Q: The most distinctive residue at this site is a serine, the one on which acyl carrier proteins bear their phosphopantetheine arm. The target is an acyl carrier protein from Pseudomonadota: MPKQCPAEMELAELIVSSLNLEHLRAADLDPEAPLFGGSLGLDSIDALEIALAVSRHYGIHLRADHADNRNIFANLRALAQHIERERRASVVENP

The starting design is an 87-residue minibinder: STAREQLRRLERIVEKNADIPYVLSPEQERIYEEIMGIVIREKREKGLSVKEQGYLLIELAMNAGLSTEAVYLFLKKFVAEIRALMN

The two are predicted to dock like this:
Amino acid sequence: MPKQCPAEMELAELIVSSLNLEHLRAADLDPEAPLFGGSLGLDSIDALEIALAVSRHYGIHLRADHADNRNIFANLRALAQHIERERRASVVENP
Amino acid sequence: STAREQLRRLERIVEKNADIPYVLSPEQERIYEEIMGIVIREKREKGLSVKEQGYLLIELAMNAGLSTEAVYLFLKKFVAEIRALMN
């Protein structure tokens, strides 16, 4: 998979399985292509479902801040990077 | 996809996450009612499908800065209300 890193591959698999995307393979997600409003045909309902699946799978909390959502959900790569940042913060777990 | 398929998709999202503890604050309940006032008005003026109503609800809730869990609870409440109307 020349376009996806391992973290992006894991996330892509989660997205495809969670949304039951019958004609889309996880490996075919371009990590720089828009997730929403583009050729994938994903909408804001899908965005919510992805956010819920990510929270459950990675054990993190995703904020629904409008400004952050545009950047975080821009593409597969951006979302994977955000997840990594949140997992690092979660491991520290404000004692 | 059809409008019926869109409603079923919304229902599946709700059922998939039914374990999420549900407590909206009084402020969040008020925000929900305000948002739904907008959604209902847009539905009547523009003929929004159930999918489009759900889409607008989620966008407005996210723009209000609600947590992902709160947005989910709004959707759950919306689906329950639509089901009651279809009775």

How does it sit around that serine, S44?

A: Every structure and effect on binding here is computed, with no experiment behind it. Target S44 lies in a helix with the hydrophobic I45, L48 and L52, which the binder covers with L10, I13, I58, M62, V71, Y72 and L75, among others. Alongside, binder R9 forms salt bridges with target D43 and D46, and binder K16 pairs with target E49.

Q: The first step mutates the binder with R9H/I58Y. R9 holds those aspartates, and I58 rests against target S44, I45 and L48. What happens?

A: The variant ranks worse, so the start remains the working design. Its placement is too uncertain to read contacts from. A shorter, mostly neutral histidine may lose the salt bridges, and tyrosine may crowd the target helix, but their effects cannot be separated.

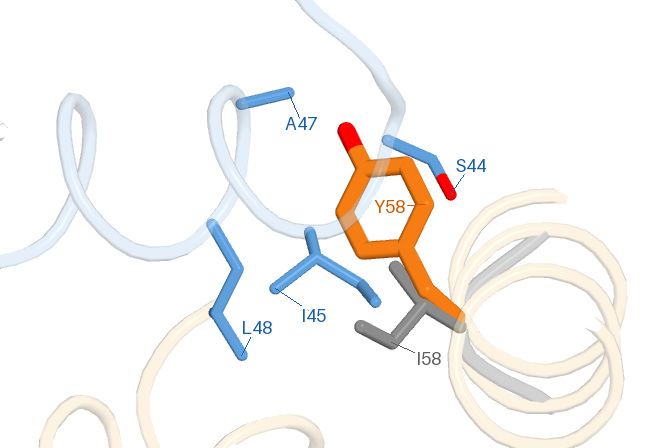
I58Y, laid onto the earlier pose, with the old side chain gray, the new one orange and target S44, I45, A47 and L48 blue. Only one of the repeated predictions is pictured each time, with dashes for its possible hydrogen bonds; some don't hold up in repeat predictions, and the text doesn't count them.

Q: What about S67Y, at a loop serine that only grazes target A64?

A: Predicted affinity rises, and Y67 joins the working design. The ring lies against target H61 and R63, and binder T68 gains a backbone hydrogen bond with target L62. Binder Y55 loses its bond to target S44, and binder L75 leaves target L48. The larger side chain probably secures the target's loop well enough to outweigh those losses.

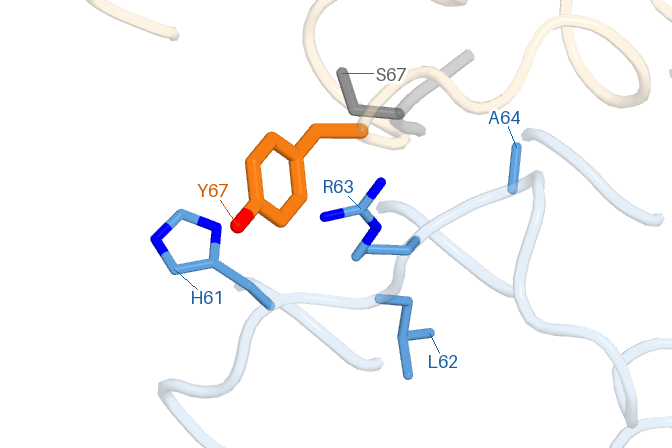
S67Y beside target H61, L62, R63 and A64.

Q: I13N/K16R/I58Y changes I13, against target I45 and E49; K16, bonded to target E49 and the S18 backbone; and I58, against target I45 and L48. How does it fare?

A: It comes out far behind in the prediction, with no reliable binding arrangement. Asparagine puts a polar group where a hydrophobic one sits, which may hurt. I58Y also appears in both variants so far that cannot be placed, making it a suspect without proof.

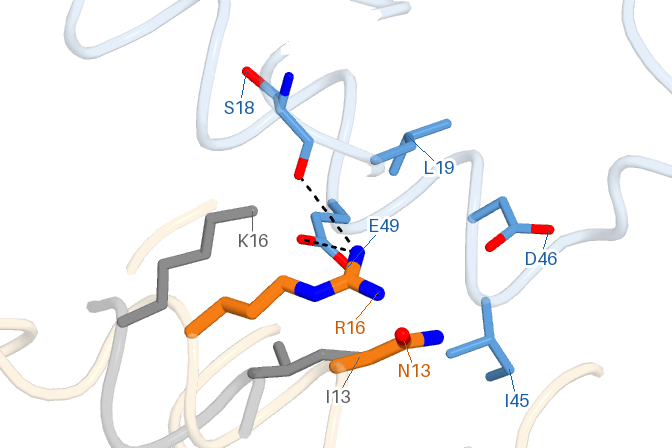
K16R and I13N near target S18, L19, I45, D46 and E49.

Q: K51 makes only glancing contact with target D43. What does K51R do?

A: The ranking is essentially unchanged, and K51 stays. Arginine finds no lasting partner, which suggests that the choice between these positive side chains matters little at the rim.

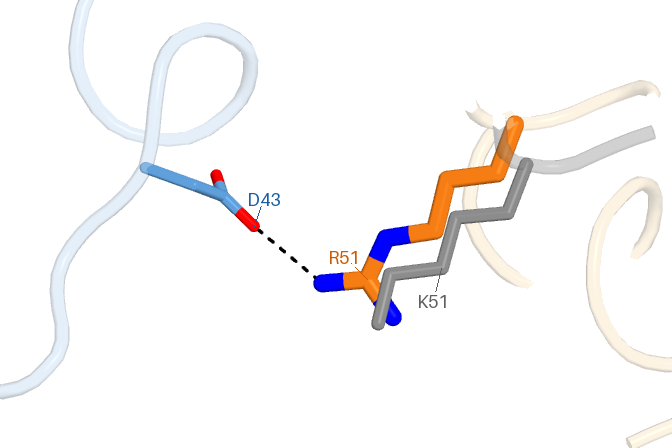
K51R with target D43.

Q: K16R/Y67S replaces the lysine that meets target S18 and E49 and the ring on target H61 and R63. Where does it rank?

A: Worse than the working design. R16 keeps the lysine's interactions, but S67 has no stable contact, and binder L66, T68 and E69 lose hydrogen bonds to target A64, L62 and H61. The missing tyrosine is the likelier cause, since it seems to steady its neighbours against that loop.

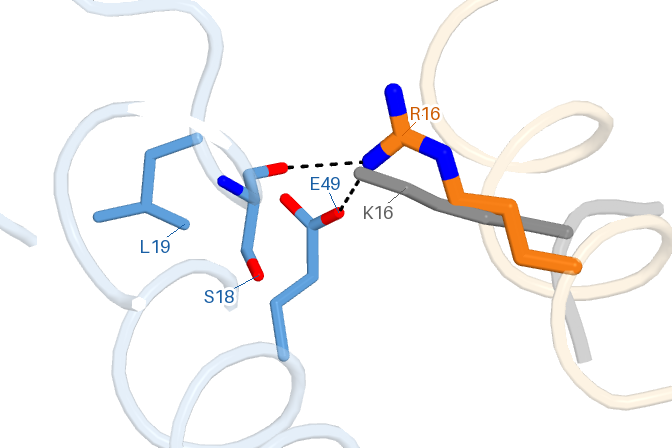
K16R with target S18, L19 and E49.

Q: G54A/E81Y alters two helical positions, neither in regular contact with the target. Does anything change?

A: Predicted affinity rises sharply, and both mutations carry forward. A54 now meets target I45, while Y81 stays off the interface. Binder E59 gains a hydrogen bond to target S44 and binder L75 returns to target L48, though binder L66 loses its bond to target A64. Alanine plausibly fills a small gap and favors the helix more than glycine, but no variant separates it from E81Y.

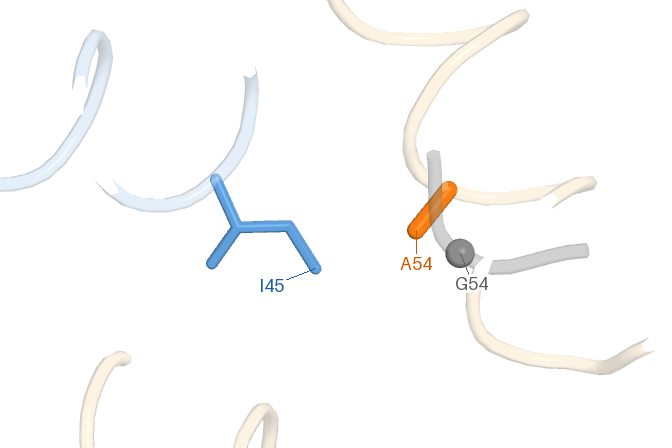
G54A next to target I45.

Q: In E59L/Y67W/E69T, the glutamates hydrogen-bond to target S44 and H61 respectively, and Y67 leans on target H61 and R63. What is the result?

A: It ranks far worse, and the complex is too uncertain to describe. Leucine cannot make the side-chain hydrogen bond, threonine may not reach the histidine, and tryptophan may fit the loop poorly. Any of these could contribute.

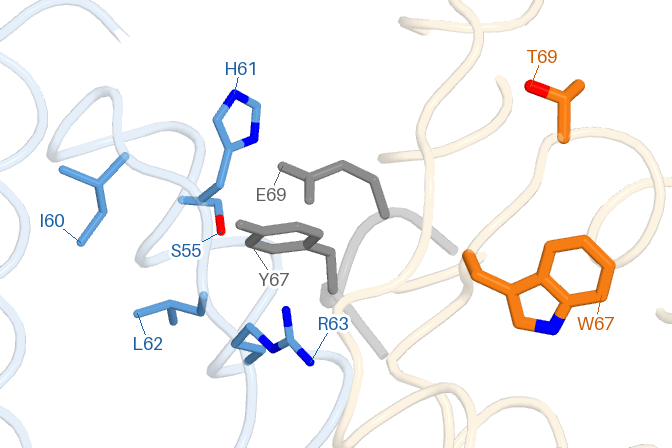
Y67W and E69T, laid onto the earlier pose, with target S55, I60, H61, L62 and R63.

Q: And K51F/Y72V? K51 now brushes target I45, and Y72 covers target L52.

A: Predicted affinity falls steeply. F51 reaches target I45 and V72 still touches target L52, but binder A54, I58 and L75 lose contact with target I45, S44 and L48 respectively. Phenylalanine may displace the alanine from its partner, or valine may be too small to stand in for a ring.

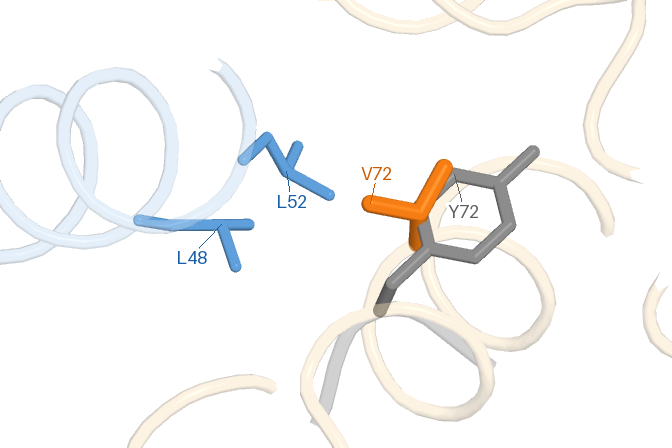
Y72V with target L48 and L52.

Q: R9H/I13Y/A54L involves R9, on target D43, I45 and D46; I13, on target E49; and A54, on target I45. How does it compare?

A: It comes out far behind in the prediction. H9 loses hold of the target, while Y13 and L54 keep their partners. Binder E59 and M62 leave target S44 and L48, despite gains elsewhere at target L52 and A64. Lost salt bridges are a likely cost, and the bulkier side chains may also shift the binder.

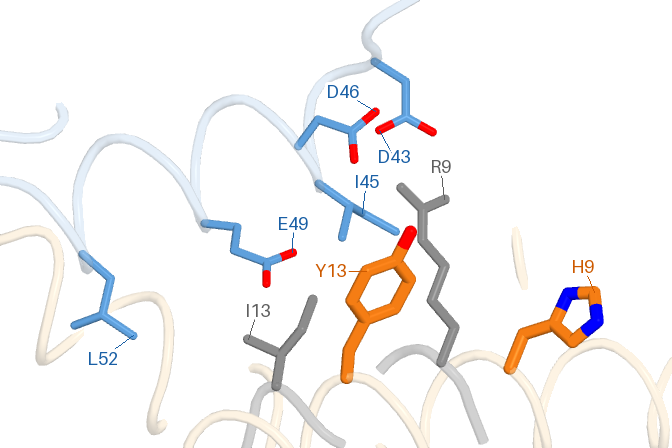
I13Y and R9H among target D43, I45, D46, E49 and L52.

Q: What of G65Q/V71L/L75I? The G65 backbone hydrogen-bonds to target R63, and V71 and L75 both meet target L48.

A: This ranks better and becomes the working design. L71 spans target L48 and A64, I75 stays on target L48, and Q65 only skims target R63. Binder K16, E59 and M62 gain contacts with target R56, H66 and D65, while binder I58 and E59 leave target L48 and S44. The longer L71 may improve the fit between the target's helix and loop, though credit belongs to the set.

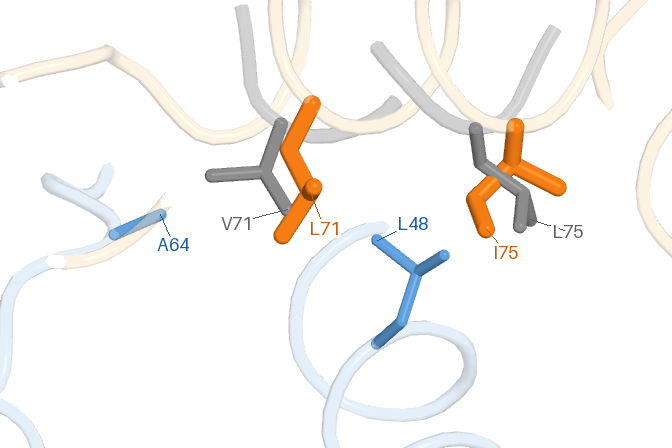
V71L and L75I with target L48 and A64.

Q: Q65G/Y67S restores the starting loop, replacing a glutamine lightly touching target R63 and the tyrosine on target H61 and R63. What follows?

A: Predicted affinity falls. G65 has no steady partner, and S67 merely brushes target L62 and A64. Binder E59, M62 and L71 lose contacts with target H66, D65 and A64. This fits the earlier signs that the tyrosine anchors the region, although Q65G may share the blame.

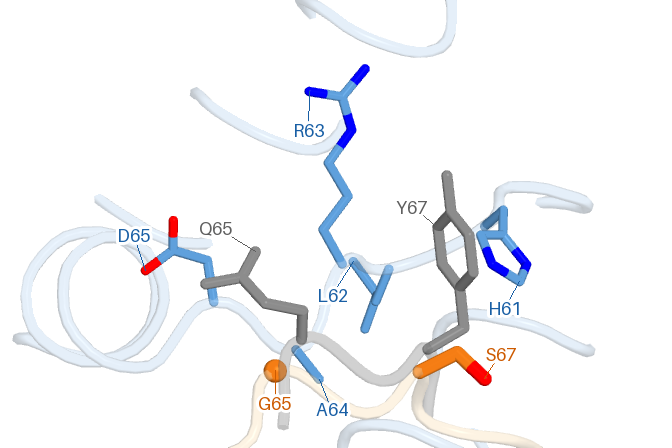
Y67S and Q65G along target H61, L62, R63, A64 and D65.

Q: I20A/Q65L changes two loop residues with faint contacts, to target L52 and R63 respectively. How does that step go?

A: It ranks far worse. A20 is off the target, and L65 lies against target D65. Binder K16, E59 and M62 lose their recent gains at target R56, H66 and D65. Leucine is a poor neighbour for a carboxylate, and I20 may support the binder's own fold, but the contacts do not clearly explain so large a drop.

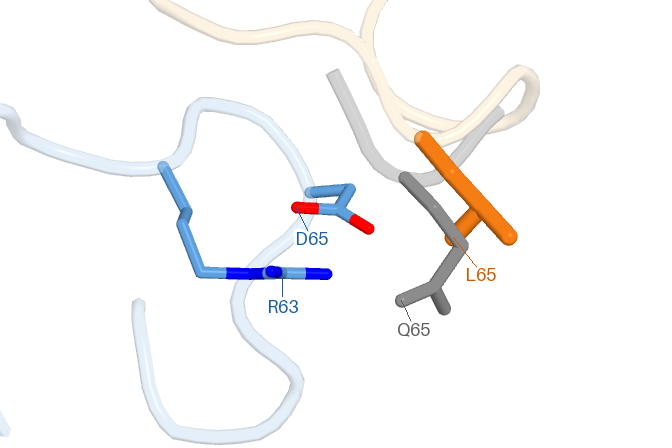
Q65L near target R63 and D65.

Q: R9K/Y72I replaces the arginine on target D43, I45 and D46 and the tyrosine on target L52. What is predicted?

A: A large fall in predicted affinity. Both new residues keep the old partners, and binder K51 gains a salt bridge to target D43. However, binder K16, A54 and I58 lose contacts with target R56, I45 and S44. Shape may matter beyond charge or hydrophobicity, whether arginine's broad tip or tyrosine's ring. Both variants with a smaller, branched residue at binder position 72 fare badly, though neither isolates it.

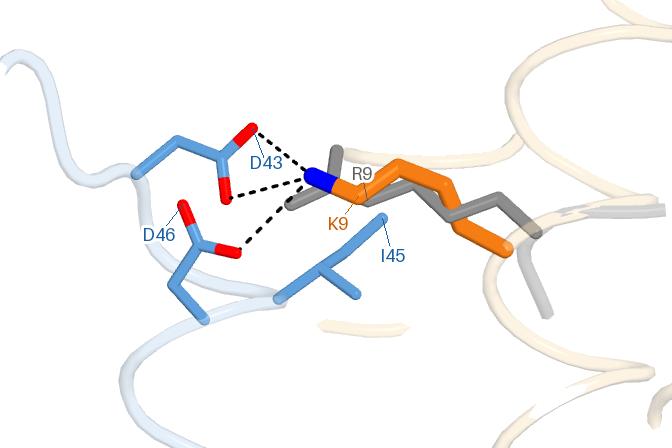
R9K with target D43, I45 and D46.

Q: In I13H/M62F/I75V, I13 touches target E49, I75 touches target L48, and M62 now lies across target A64, D65, H66 and N69. Which way does it go?

A: Far behind in the prediction. H13 hydrogen-bonds to target E49 and reaches target L48, which V75 also touches. F62 keeps only target A64 and N69. Binder E59 and N63 lose their bonds to target H66, and binder A54 leaves target I45. A rigid ring may follow this surface less well than flexible methionine, and the new hydrogen bond does not rescue the combination.

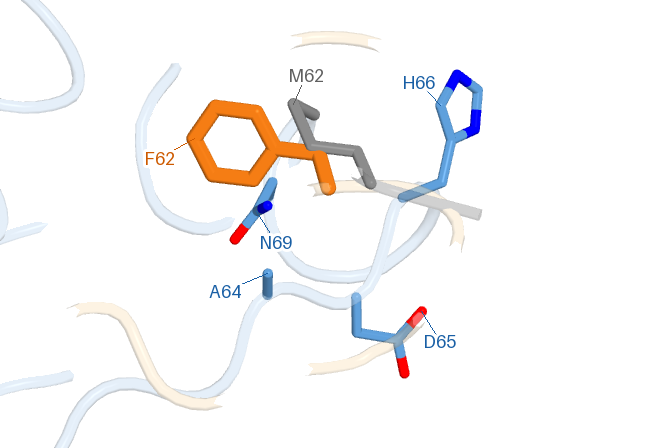
M62F with target A64, D65, H66 and N69.

Q: K16E/D19E reverses the charge of K16, which bonds to target S18, E49 and R56, and lengthens D19, which forms a salt bridge with target R56. What is the effect?

A: Predicted affinity holds about level, and the working design stays as it is. E16 sits near the like charge of target E49, and E19 hardly reaches target R56. The contacts would suggest a penalty and do not explain its absence. Perhaps these salt bridges are exposed to water and worth little.

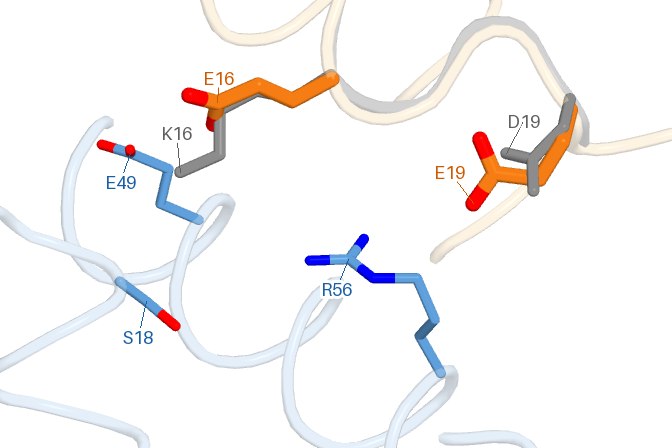
K16E and D19E with target S18, E49 and R56.

Q: K16I/M62R/L66V changes that same lysine, the methionine across target A64, D65, H66 and N69, and L66, whose backbone pairs with target A64. How does it rank?

A: Worse. I16 and R62 make only marginal contacts, and V66 has none that persist. Binder E59, Y67 and T68 also lose interactions with target H66, H61 and L62. Since the previous step tolerates losing K16, the charged arginine or the branched valine seems the likelier cause, by unsettling the fit against the target's loop.

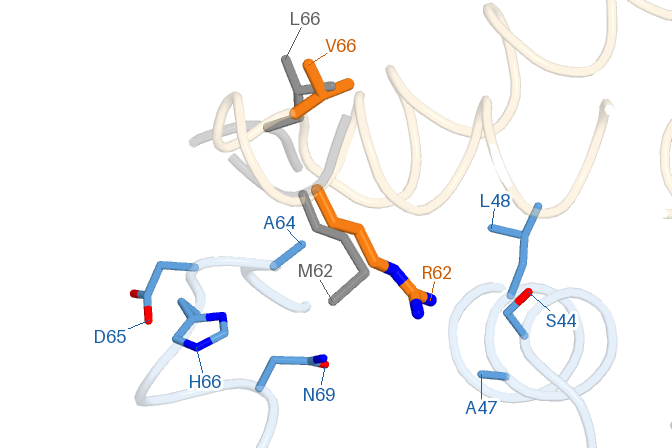
M62R and L66V amid target S44, A47, L48, A64, D65, H66 and N69.

Q: What does I13N do alone, with I13 resting against target E49?

A: Predicted affinity falls. N13 makes only slight contact with target I45 and E49. Here the cost belongs to one mutation, probably because asparagine offers less nonpolar surface and suits a helix less well.

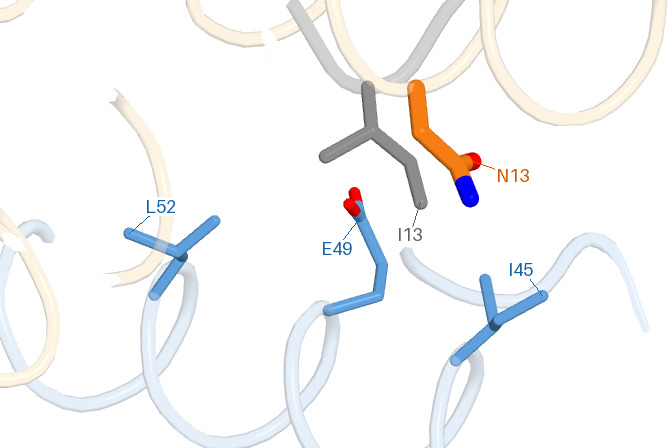
I13N near target I45, E49 and L52.

Q: Which design is best overall?

A: The one carrying G54A/G65Q/S67Y/V71L/L75I/E81Y, which ranks far better than the start and has a confidently predicted interface. Its sequence is: STAREQLRRLERIVEKNADIPYVLSPEQERIYEEIMGIVIREKREKGLSVKEQAYLLIELAMNAQLYTEALYLFIKKFVAYIRALMN

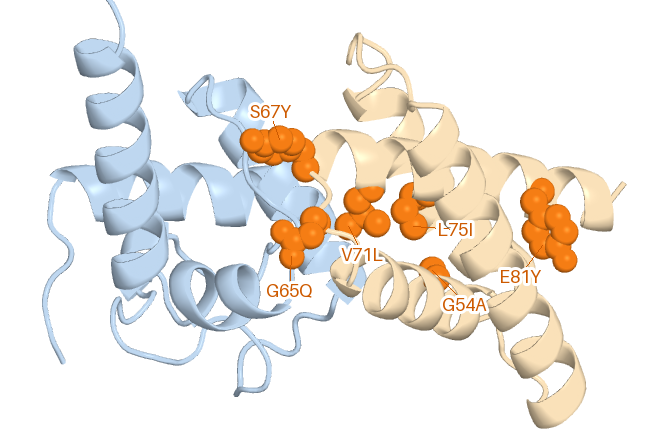
The final complex, with the target pale blue, the binder pale orange and side chains that differ from the start as orange spheres.

Q: What does this target want from a binder?

A: The predictions favor close hydrophobic cover of target I45, L48 and L52, from a small binder A54, aliphatic I58, L71 and I75, and aromatic Y72. They also favor a grip on the target stretch from H61 to H66, through binder Y67, flexible M62 and the backbone hydrogen bonds of L66 and T68. Arginine at binder position 9 suits target D43 and D46, and isoleucine is preferred to asparagine at binder position 13. Y67 and I13 are supported by single mutations, while the rest is inferred from contacts and combinations.

The charge pairs at binder positions 16 and 19 appear more negotiable. The predictions disfavor serine at binder position 67, along with combinations that put bulky residues at 54 or 58, shrink 72, or replace R9 or M62.